The surface of nicotinamide-nucleotide adenylyltransferase that the binder covered was mixed, with small and hydrophobic residues lying between arginines and acidic side chains. The enzyme makes NAD from nicotinamide mononucleotide and ATP. All structures and binding outcomes reported here were computed; none was measured.

Target sequence: MRRALYIGRFQIFHNGHLDVLHTIAGTHDIEGIVIAVGSTQYDHEHKSPIAPWAVNPFTIAERIEMIERSLNGVLYKPWKIWQVPDFHDWDNWYDYIIKNLPEFFCLYSSSARERDFFNLKGKEVRGFPHRFNYNAGSLRLALSAGEDISDKVPPPVMAVLQRIDAAKRIRMLLARDDASINLSEEQL

Starting binder sequence: MSEFEKKVKSMLDDLLEEIDDFEQQGGNDRESARKIQEMNREMKKLMRSRGLSGEEIVELVLKLAQ

Folding the sequences together gives this model.
Amino acid sequence: MRRALYIGRFQIFHNGHLDVLHTIAGTHDIEGIVIAVGSTQYDHEHKSPIAPWAVNPFTIAERIEMIERSLNGVLYKPWKIWQVPDFHDWDNWYDYIIKNLPEFFCLYSSSARERDFFNLKGKEVRGFPHRFNYNAGSLRLALSAGEDISDKVPPPVMAVLQRIDAAKRIRMLLARDDASINLSEEQL
Amino acid sequence: MSEFEKKVKSMLDDLLEEIDDFEQQGGNDRESARKIQEMNREMKKLMRSRGLSGEEIVELVLKLAQ
């Protein structure tokens, strides 16, 4: 099967991500989609050693629920979510993907660094149109500020965000990150 | 918007763009993460230099993210 790889953290699966998946599914040489969800071991209770708390506010289970409920009955080509932990090392991360994920012939990515890396590994890399100017960080901040983001995410995503009181969680993580930075500056 | 707030907003926009690129990558590395931490620290240092408390910093960030 000719599979495309699409990678992200999806620390809010938004309509921009959905649009990319529609683009991939609508491409004639793609028969299936490998959706890699990264940084699976970090969330609001498990800090990455290399990232602030607020960058990883949602558990892998919460992120998978957002994506699966948004895609069920929506994409007309086969797709499956695969979990990829952080390795803080590009080669170990890539080796994990090659060993554990289904075979794929191309990568869809908006990251120049990611495209360059896969290109050096001999994989075909593809970009896509950016029809939406959303990013997950801005949406997380907007949500925590009390803005209605329901028109920017699939309805199942909003349902999960409301159920877990995501706005409160994100505000708590932002405050925790500020306290951590203050302590670090004092130690310097 | 004040010149101070314009400067903070510019720093916030750059930070959010760098976080977005970090989030789009599966192969996170220490250099990218350190850049995000440095940008966040510099933005908050500017706000603290103007006398903002931790709570005021969070509220200003949320205001400017709109």

The covered surface fell into three regions. The first combined Arg9, Arg140 and Arg113 with the helical residues Val55, Gly137 and Leu141. The second was made of loops, with Ile50, Ala51 and Pro52 on one side and Asp86 to Trp93 on the other. The third was helical and ran from Arg171 through Leu174, Ala175 and Asp178 to Glu185.

The binder was a 66-residue bundle of three helices. In the starting model, helix 1 lay over the first region, where Leu16 rested on Gly137, Ser138 and Leu141, and Glu23 paired with Arg140. The loop after it and the start of helix 2 met the second region. The end of helix 2 and helix 3 reached the third, with Arg48 near the acids and Val58 and Leu62 against hydrophobic side chains.

The first step carried the mutation R48K, near the end of helix 2. In the parent, Arg48 formed salt bridges with the target's Asp178 and Glu185 and a hydrogen bond with Asn182. Target binding by the R48K mutant was predicted to be preserved, and the parent was retained. In the model, Lys48 kept the Asn182 hydrogen bond and the Glu185 salt bridge but not the one to Asp178. Either residue brings a positive charge to this acidic patch, which probably explains the similar result.

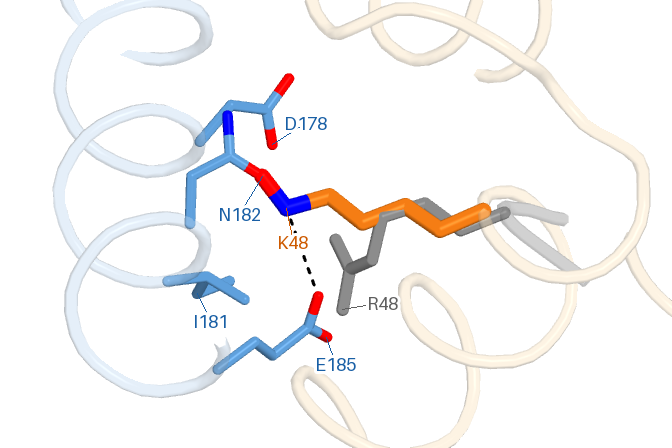
R48K in close-up, with the old side chain gray, the new one orange and target residues Asp178, Ile181, Asn182 and Glu185 blue. Only one of the repeated predictions is pictured each time, with dashes for its possible hydrogen bonds; the text follows the consensus of the predictions, so the two can differ.

The next step combined L16K/E23T, both in helix 1. Leu16 packed against the target's Gly137, Ser138 and Leu141. Glu23 made a salt bridge with Arg140 and lay against Arg9, with which it also shared a backbone-to-backbone hydrogen bond. If L16K/E23T were tested, it would be expected to come out far behind the parent, which stayed in place. No reliable placement of the variant on the target was obtained, so there were no new contacts to interpret. A lysine is poorly suited to the hydrophobic side chain of Leu141, but the two mutations could not be separated here.

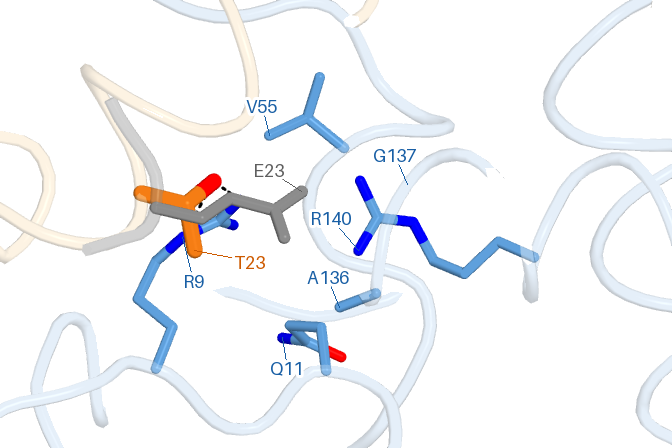
Close-up of E23T with target residues Arg9, Gln11, Val55, Ala136, Gly137 and Arg140.

L12D/L16A followed, again in helix 1. Leu12 made only marginal contact with the target's Leu141, whereas Leu16 had the same packing as before against Gly137, Ser138 and Leu141. The prediction for L12D/L16A was a severely impaired binder, and the parent was unchanged. The model again lacked a dependable bound arrangement. Alanine offers much less hydrophobic surface than leucine, a plausible contributor, although the new acid at position 12 may have mattered as well.

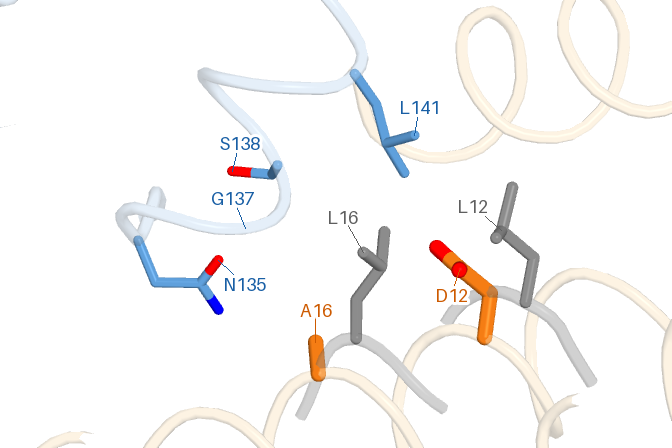
Close-up of L12D/L16A with target residues Asn135, Gly137, Ser138 and Leu141.

L16G then changed position 16 alone. The leucine it replaced was still the one seated on the target's Gly137, Ser138 and Leu141. In short, L16G was predicted to bind much worse, and it was not carried forward. Once more the binder could not be placed with confidence. With no other mutation present, the result pointed to the leucine side chain itself, probably because glycine leaves nothing to cover Leu141.

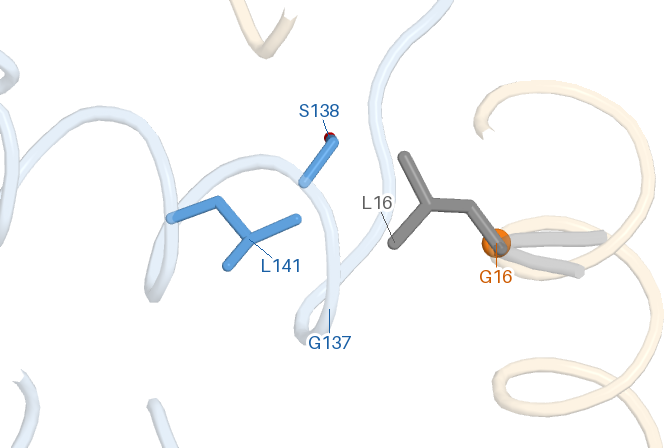
Close-up of L16G with target residues Gly137, Ser138 and Leu141.

At position 23, E23D shortened the acidic side chain by one carbon. Glu23 had paired with the target's Arg140, packed on Arg9 and shared a backbone hydrogen bond with Arg9. Target binding by the E23D mutant was predicted to be greatly enhanced, so E23D was carried forward into a new parent. Asp23 kept the backbone hydrogen bond and made salt bridges with both Arg9 and Arg140. Elsewhere, the Asn28 side chain gained a hydrogen bond to the backbone of Phe87 and Val58 reached Ala175, while Leu16 lost Ser138 and Val61 lost Leu141. The additional charge pairing with Arg9 is a likely source of the gain.

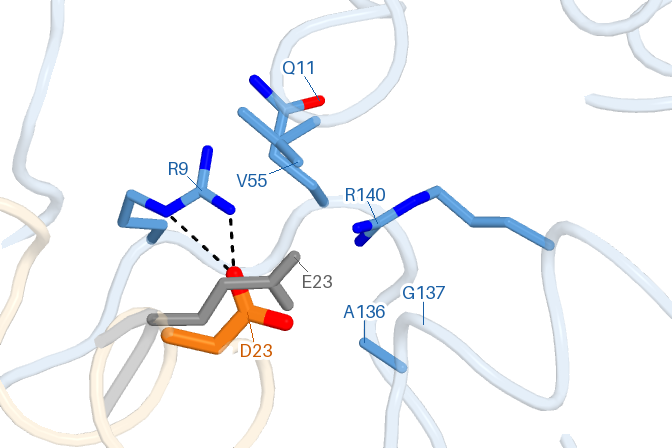
Close-up of E23D with target residues Arg9, Gln11, Val55, Ala136, Gly137 and Arg140.

D23W/R30N was made on that parent. Asp23 held its two salt bridges, to the target's Arg9 and Arg140, and Arg30, at the start of helix 2, packed on Ile50 and His88 and hydrogen-bonded to the backbone of His88. If D23W/R30N were tested, it should, by prediction, fall far behind the parent, which was kept. The variant had no trustworthy bound model. Tryptophan carries no charge to pair with the two arginines, which may account for part of the loss; the share due to R30N is unknown.

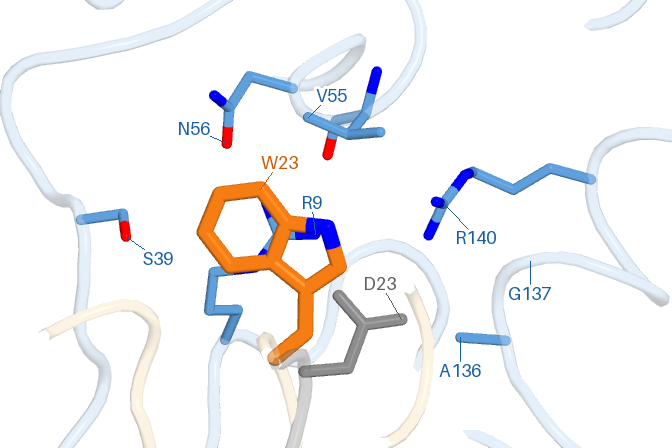
The D23W variant laid onto the earlier design's pose, with target residues Arg9, Ser39, Val55, Asn56, Ala136, Gly137 and Arg140.

The mutations Q24N/Q25S fell where helix 1 runs into the loop. Gln24 hydrogen-bonded to the target's Ser110, and Gln25 packed on Trp90 and Glu114. The prediction for Q24N/Q25S was an improved binder, and both mutations entered the parent. Asn24 now packed on Ser110, while Ser25 lay against Glu114 and made a backbone-to-backbone hydrogen bond with Arg9. Gly26 gained a similar bond with Ser39, and Arg30 lost its hydrogen bond to the backbone of His88. The smaller side chains may have let the binder's backbone sit closer to the target, but the pair was not resolved into separate effects.

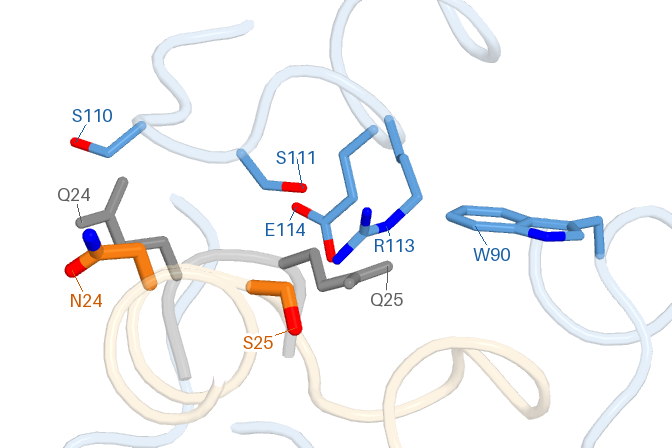
Close-up of Q24N/Q25S with target residues Trp90, Ser110, Ser111, Arg113 and Glu114.

R48N/L62Y changed helices 2 and 3 together. Arg48 formed a salt bridge with the target's Asp178 and a hydrogen bond with Asn182; Leu62 packed among Leu141, Ser144, Ala145 and Arg171. In short, R48N/L62Y was predicted to bind worse, and the parent stood. Asn48 held no lasting contact with the target. Tyr62 packed on Ala142 and Ala145 and hydrogen-bonded to Glu147, but no longer covered Leu141. Uncharged asparagine cannot replace the salt bridge to Asp178, a probable part of the loss, though L62Y could have contributed as much.

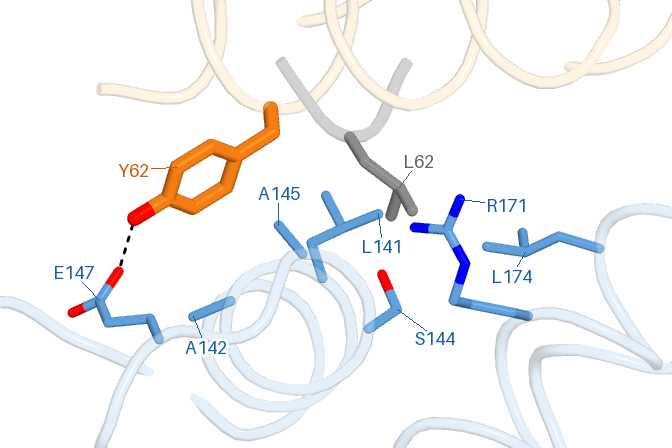
Close-up of L62Y with target residues Leu141, Ala142, Ser144, Ala145, Glu147, Arg171 and Leu174.

R48K returned in the next step, now joined to G54T at the start of helix 3. Arg48 had its salt bridge with the target's Asp178 and its hydrogen bond with Asn182, while Gly54 only grazed Asp178. Target binding by the R48K/G54T mutant was predicted to be enhanced, and both mutations were carried forward. Lys48 retained the salt bridge. Thr54 packed on Ala175 and Asp178 and hydrogen-bonded to Asp178. Threonine offers a methyl group and a hydroxyl where glycine has no side chain, which plausibly helped.

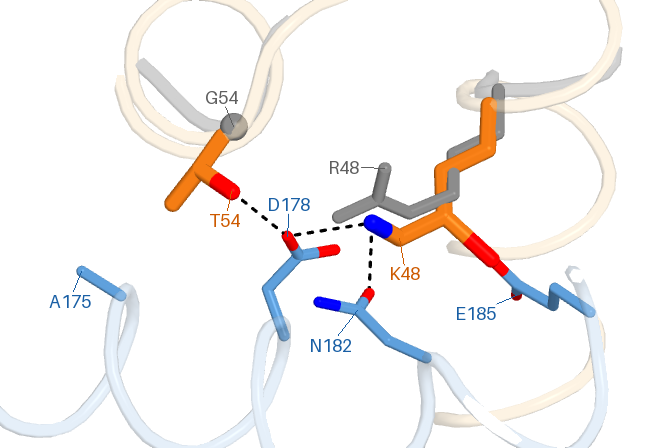
Close-up of R48K/G54T with target residues Ala175, Asp178, Asn182 and Glu185.

K48R then restored arginine at position 48 while Thr54 stayed. Lys48 had a single listed contact, the salt bridge with the target's Asp178. If K48R were tested, it would be expected to come out level with the parent, which was retained. Arg48 kept the salt bridge and added packing and a hydrogen bond with Asn182. The extra contacts brought no predicted gain, perhaps because the positive charge is what matters here. The result also suggested that G54T had supplied most of the preceding improvement.

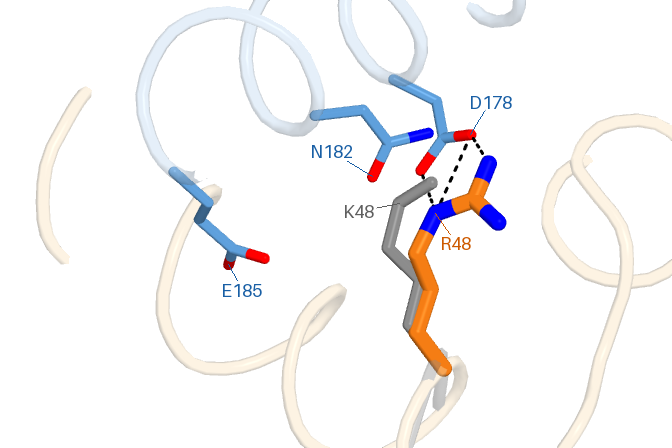
Close-up of K48R with target residues Asp178, Asn182 and Glu185.

I19L/N28Q paired a helix 1 mutation with one in the loop. Ile19 packed on the target's Val55; Asn28 packed on Trp93, and its side chain hydrogen-bonded to the backbone of Phe87, His88 and Asp89. The prediction for I19L/N28Q was an equivalent binder, so the parent did not change. Leu19 still packed on Val55. Gln28 kept the backbone hydrogen bonds to Phe87 and His88 and added one to Asp86, but Asp23 lost its hydrogen bond to the backbone of Gly137. Both replacements resemble the originals in character, which fits the neutral outcome.

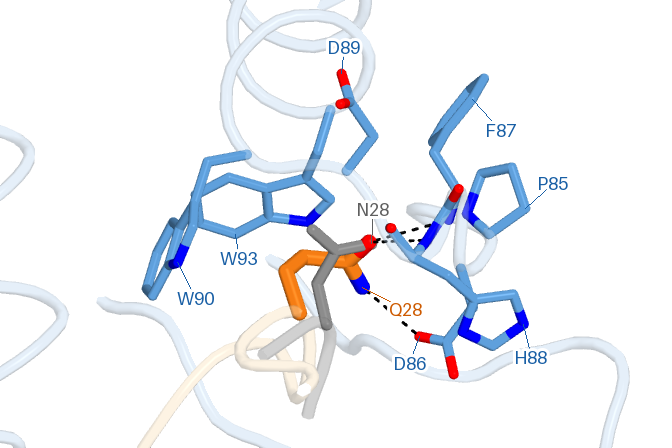
Close-up of N28Q with target residues Pro85, Asp86, Phe87, His88, Asp89, Trp90 and Trp93.

I19Q placed a polar side chain at the same helix 1 position. The parent's Ile19 rested on the target's Val55. In short, I19Q was predicted to bring no real change, and Ile19 stayed in the parent. Gln19 had only faint contact with Val55, Gly137 and Arg140. Nearby, Asp21 gained hydrogen bonds to Ser111 and to the backbone of Ala112, while Asp20 lost its packing on Asn135. The gains around Asp21 may have offset the weaker hydrophobic contact.

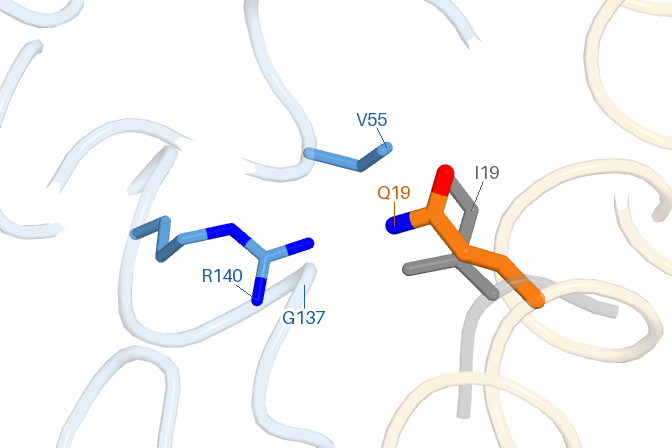
Close-up of I19Q with target residues Val55, Gly137 and Arg140.

D20L/Q37K changed helices 1 and 2. Asp20 packed on the target's Asn135, and Gln37 lay loosely near Lys47, Ile50, Ala51 and Pro52. Target binding by the D20L/Q37K mutant was predicted to be greatly diminished, and neither mutation was kept. Leu20 still packed on Asn135, while Lys37 came only marginally close to Glu185. The binder's Lys35 now sat near Arg113, a repulsive pairing of like charges that may have contributed. The contacts did not otherwise explain so large a drop, or show which mutation caused it.

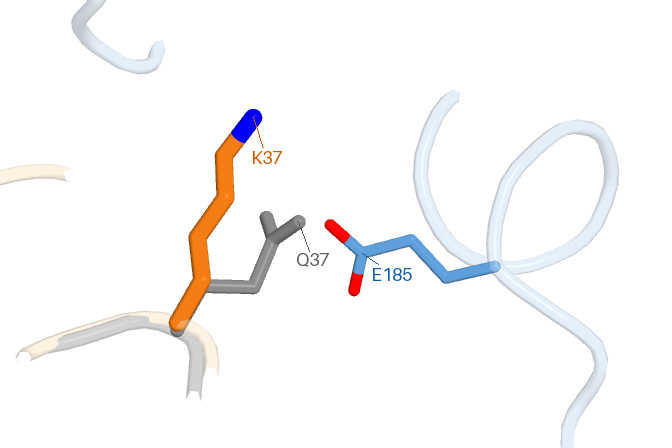
Close-up of Q37K, with the old binder laid onto the new pose and target residue Glu185 shown.

D20S addressed position 20 alone. Asp20 again packed on the target's Asn135. If D20S were tested, it should, by prediction, come out level with the parent, which kept its aspartate. Ser20 preserved the packing on Asn135, and Gln37 gained contact with Ile50. The charge at position 20 therefore seemed dispensable, so its removal alone probably did not cause the loss seen with D20L/Q37K.

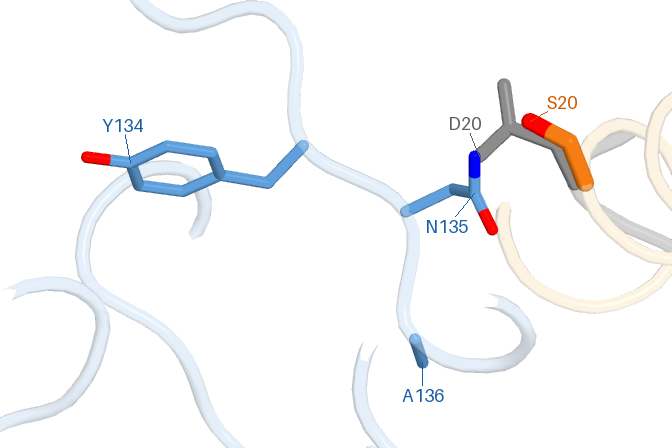
Close-up of D20S with target residues Tyr134, Asn135 and Ala136.

V58E put an acid in helix 3. Val58 packed on the target's Leu174 and Ala175. The prediction for V58E was a severely impaired binder, and the parent was retained. Glu58 had no stable contact with the target. Asp21 gained a salt bridge with Arg113, but Ile19 lost Val55 and Asp23 lost its hydrogen bond to the backbone of Gly137. A charged side chain is a poor match for Leu174 and Ala175, which likely accounts for much of the loss.

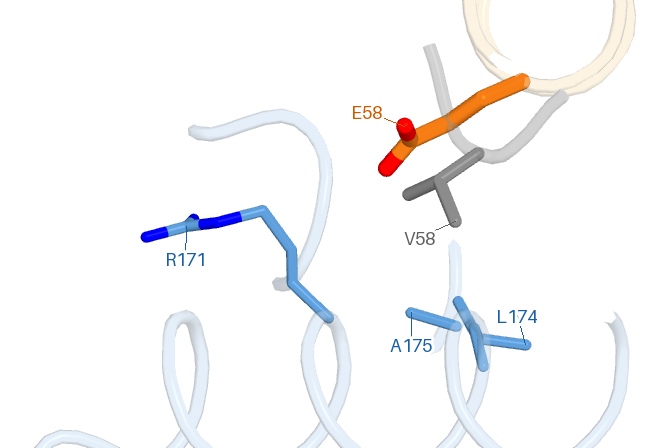
Close-up of V58E with target residues Arg171, Leu174 and Ala175.

K44Y altered the outer part of helix 2. The Lys44 side chain hydrogen-bonded to the backbone of the target's Leu174 and packed on Asp178. In short, K44Y was predicted to bind better, and it was carried forward. Tyr44 kept the hydrogen bond and packed on Asp177, Asp178 and Ile181. Elsewhere in the helix, Gln37 gained Ile50 and Ala51, and Asn40 gained Pro52. The broad aromatic ring probably covered more of this surface than the lysine chain had.

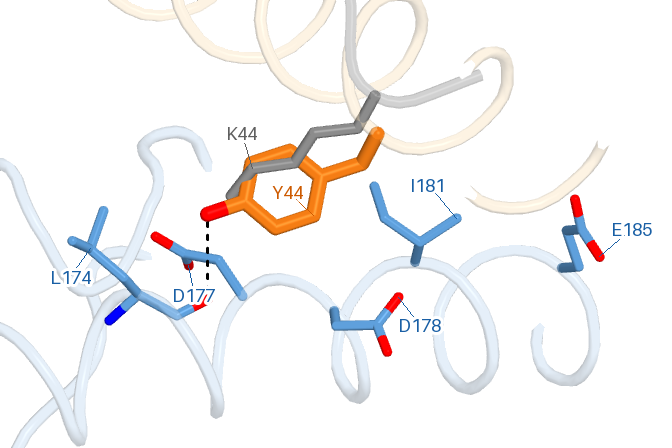
Close-up of K44Y with target residues Leu174, Asp177, Asp178, Ile181 and Glu185.

The K44Y design was the best overall and was predicted to bind far better than the starting binder. It carried E23D, Q24N, Q25S, K44Y, R48K and G54T.

Best binder sequence: MSEFEKKVKSMLDDLLEEIDDFDNSGGNDRESARKIQEMNREMYKLMKSRGLSTEEIVELVLKLAQ

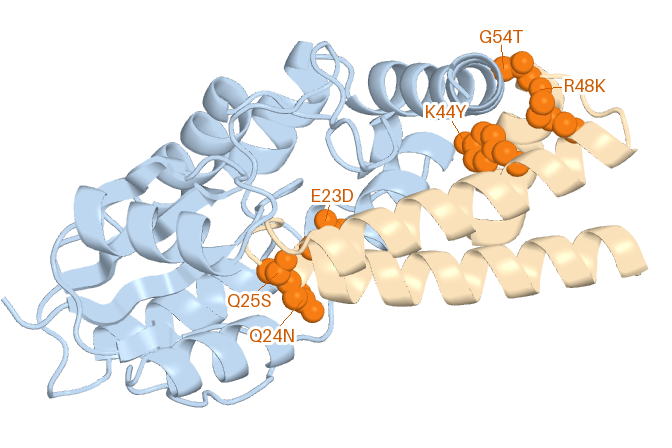
The whole complex, with the target pale blue, the binder pale orange and the side chains that differ from the starting design shown as orange spheres.

Taken together, the predictions favored a binder that matched each region of this target with a different kind of side chain. At position 16, they favored leucine over Gly137 and Leu141; glycine alone was costly, and lysine and alanine failed in combination with other mutations. At position 23, they favored a short acid between Arg9 and Arg140. Aspartate outperformed glutamate, while threonine and tryptophan appeared only in losing pairs.

Where helix 1 meets the loop, asparagine at 24 and serine at 25 were favored as a pair. Along the Leu174 to Asp178 stretch, the predictions favored tyrosine at 44, valine at 58 and, most probably, threonine at 54. Glutamate at 58 was to be avoided. Position 48 called for a positive charge near Asp178, with lysine and arginine equivalent. Leucine at 62 appeared worth keeping, although its replacement by tyrosine was never separated from the loss of charge at 48.

Other positions were more forgiving. Position 19 accepted glutamine, and leucine when joined to N28Q; position 20 accepted serine. The combination of leucine at 20 with lysine at 37 was best avoided, as was asparagine at 30 alongside tryptophan at 23, though the blame within each pair remained open.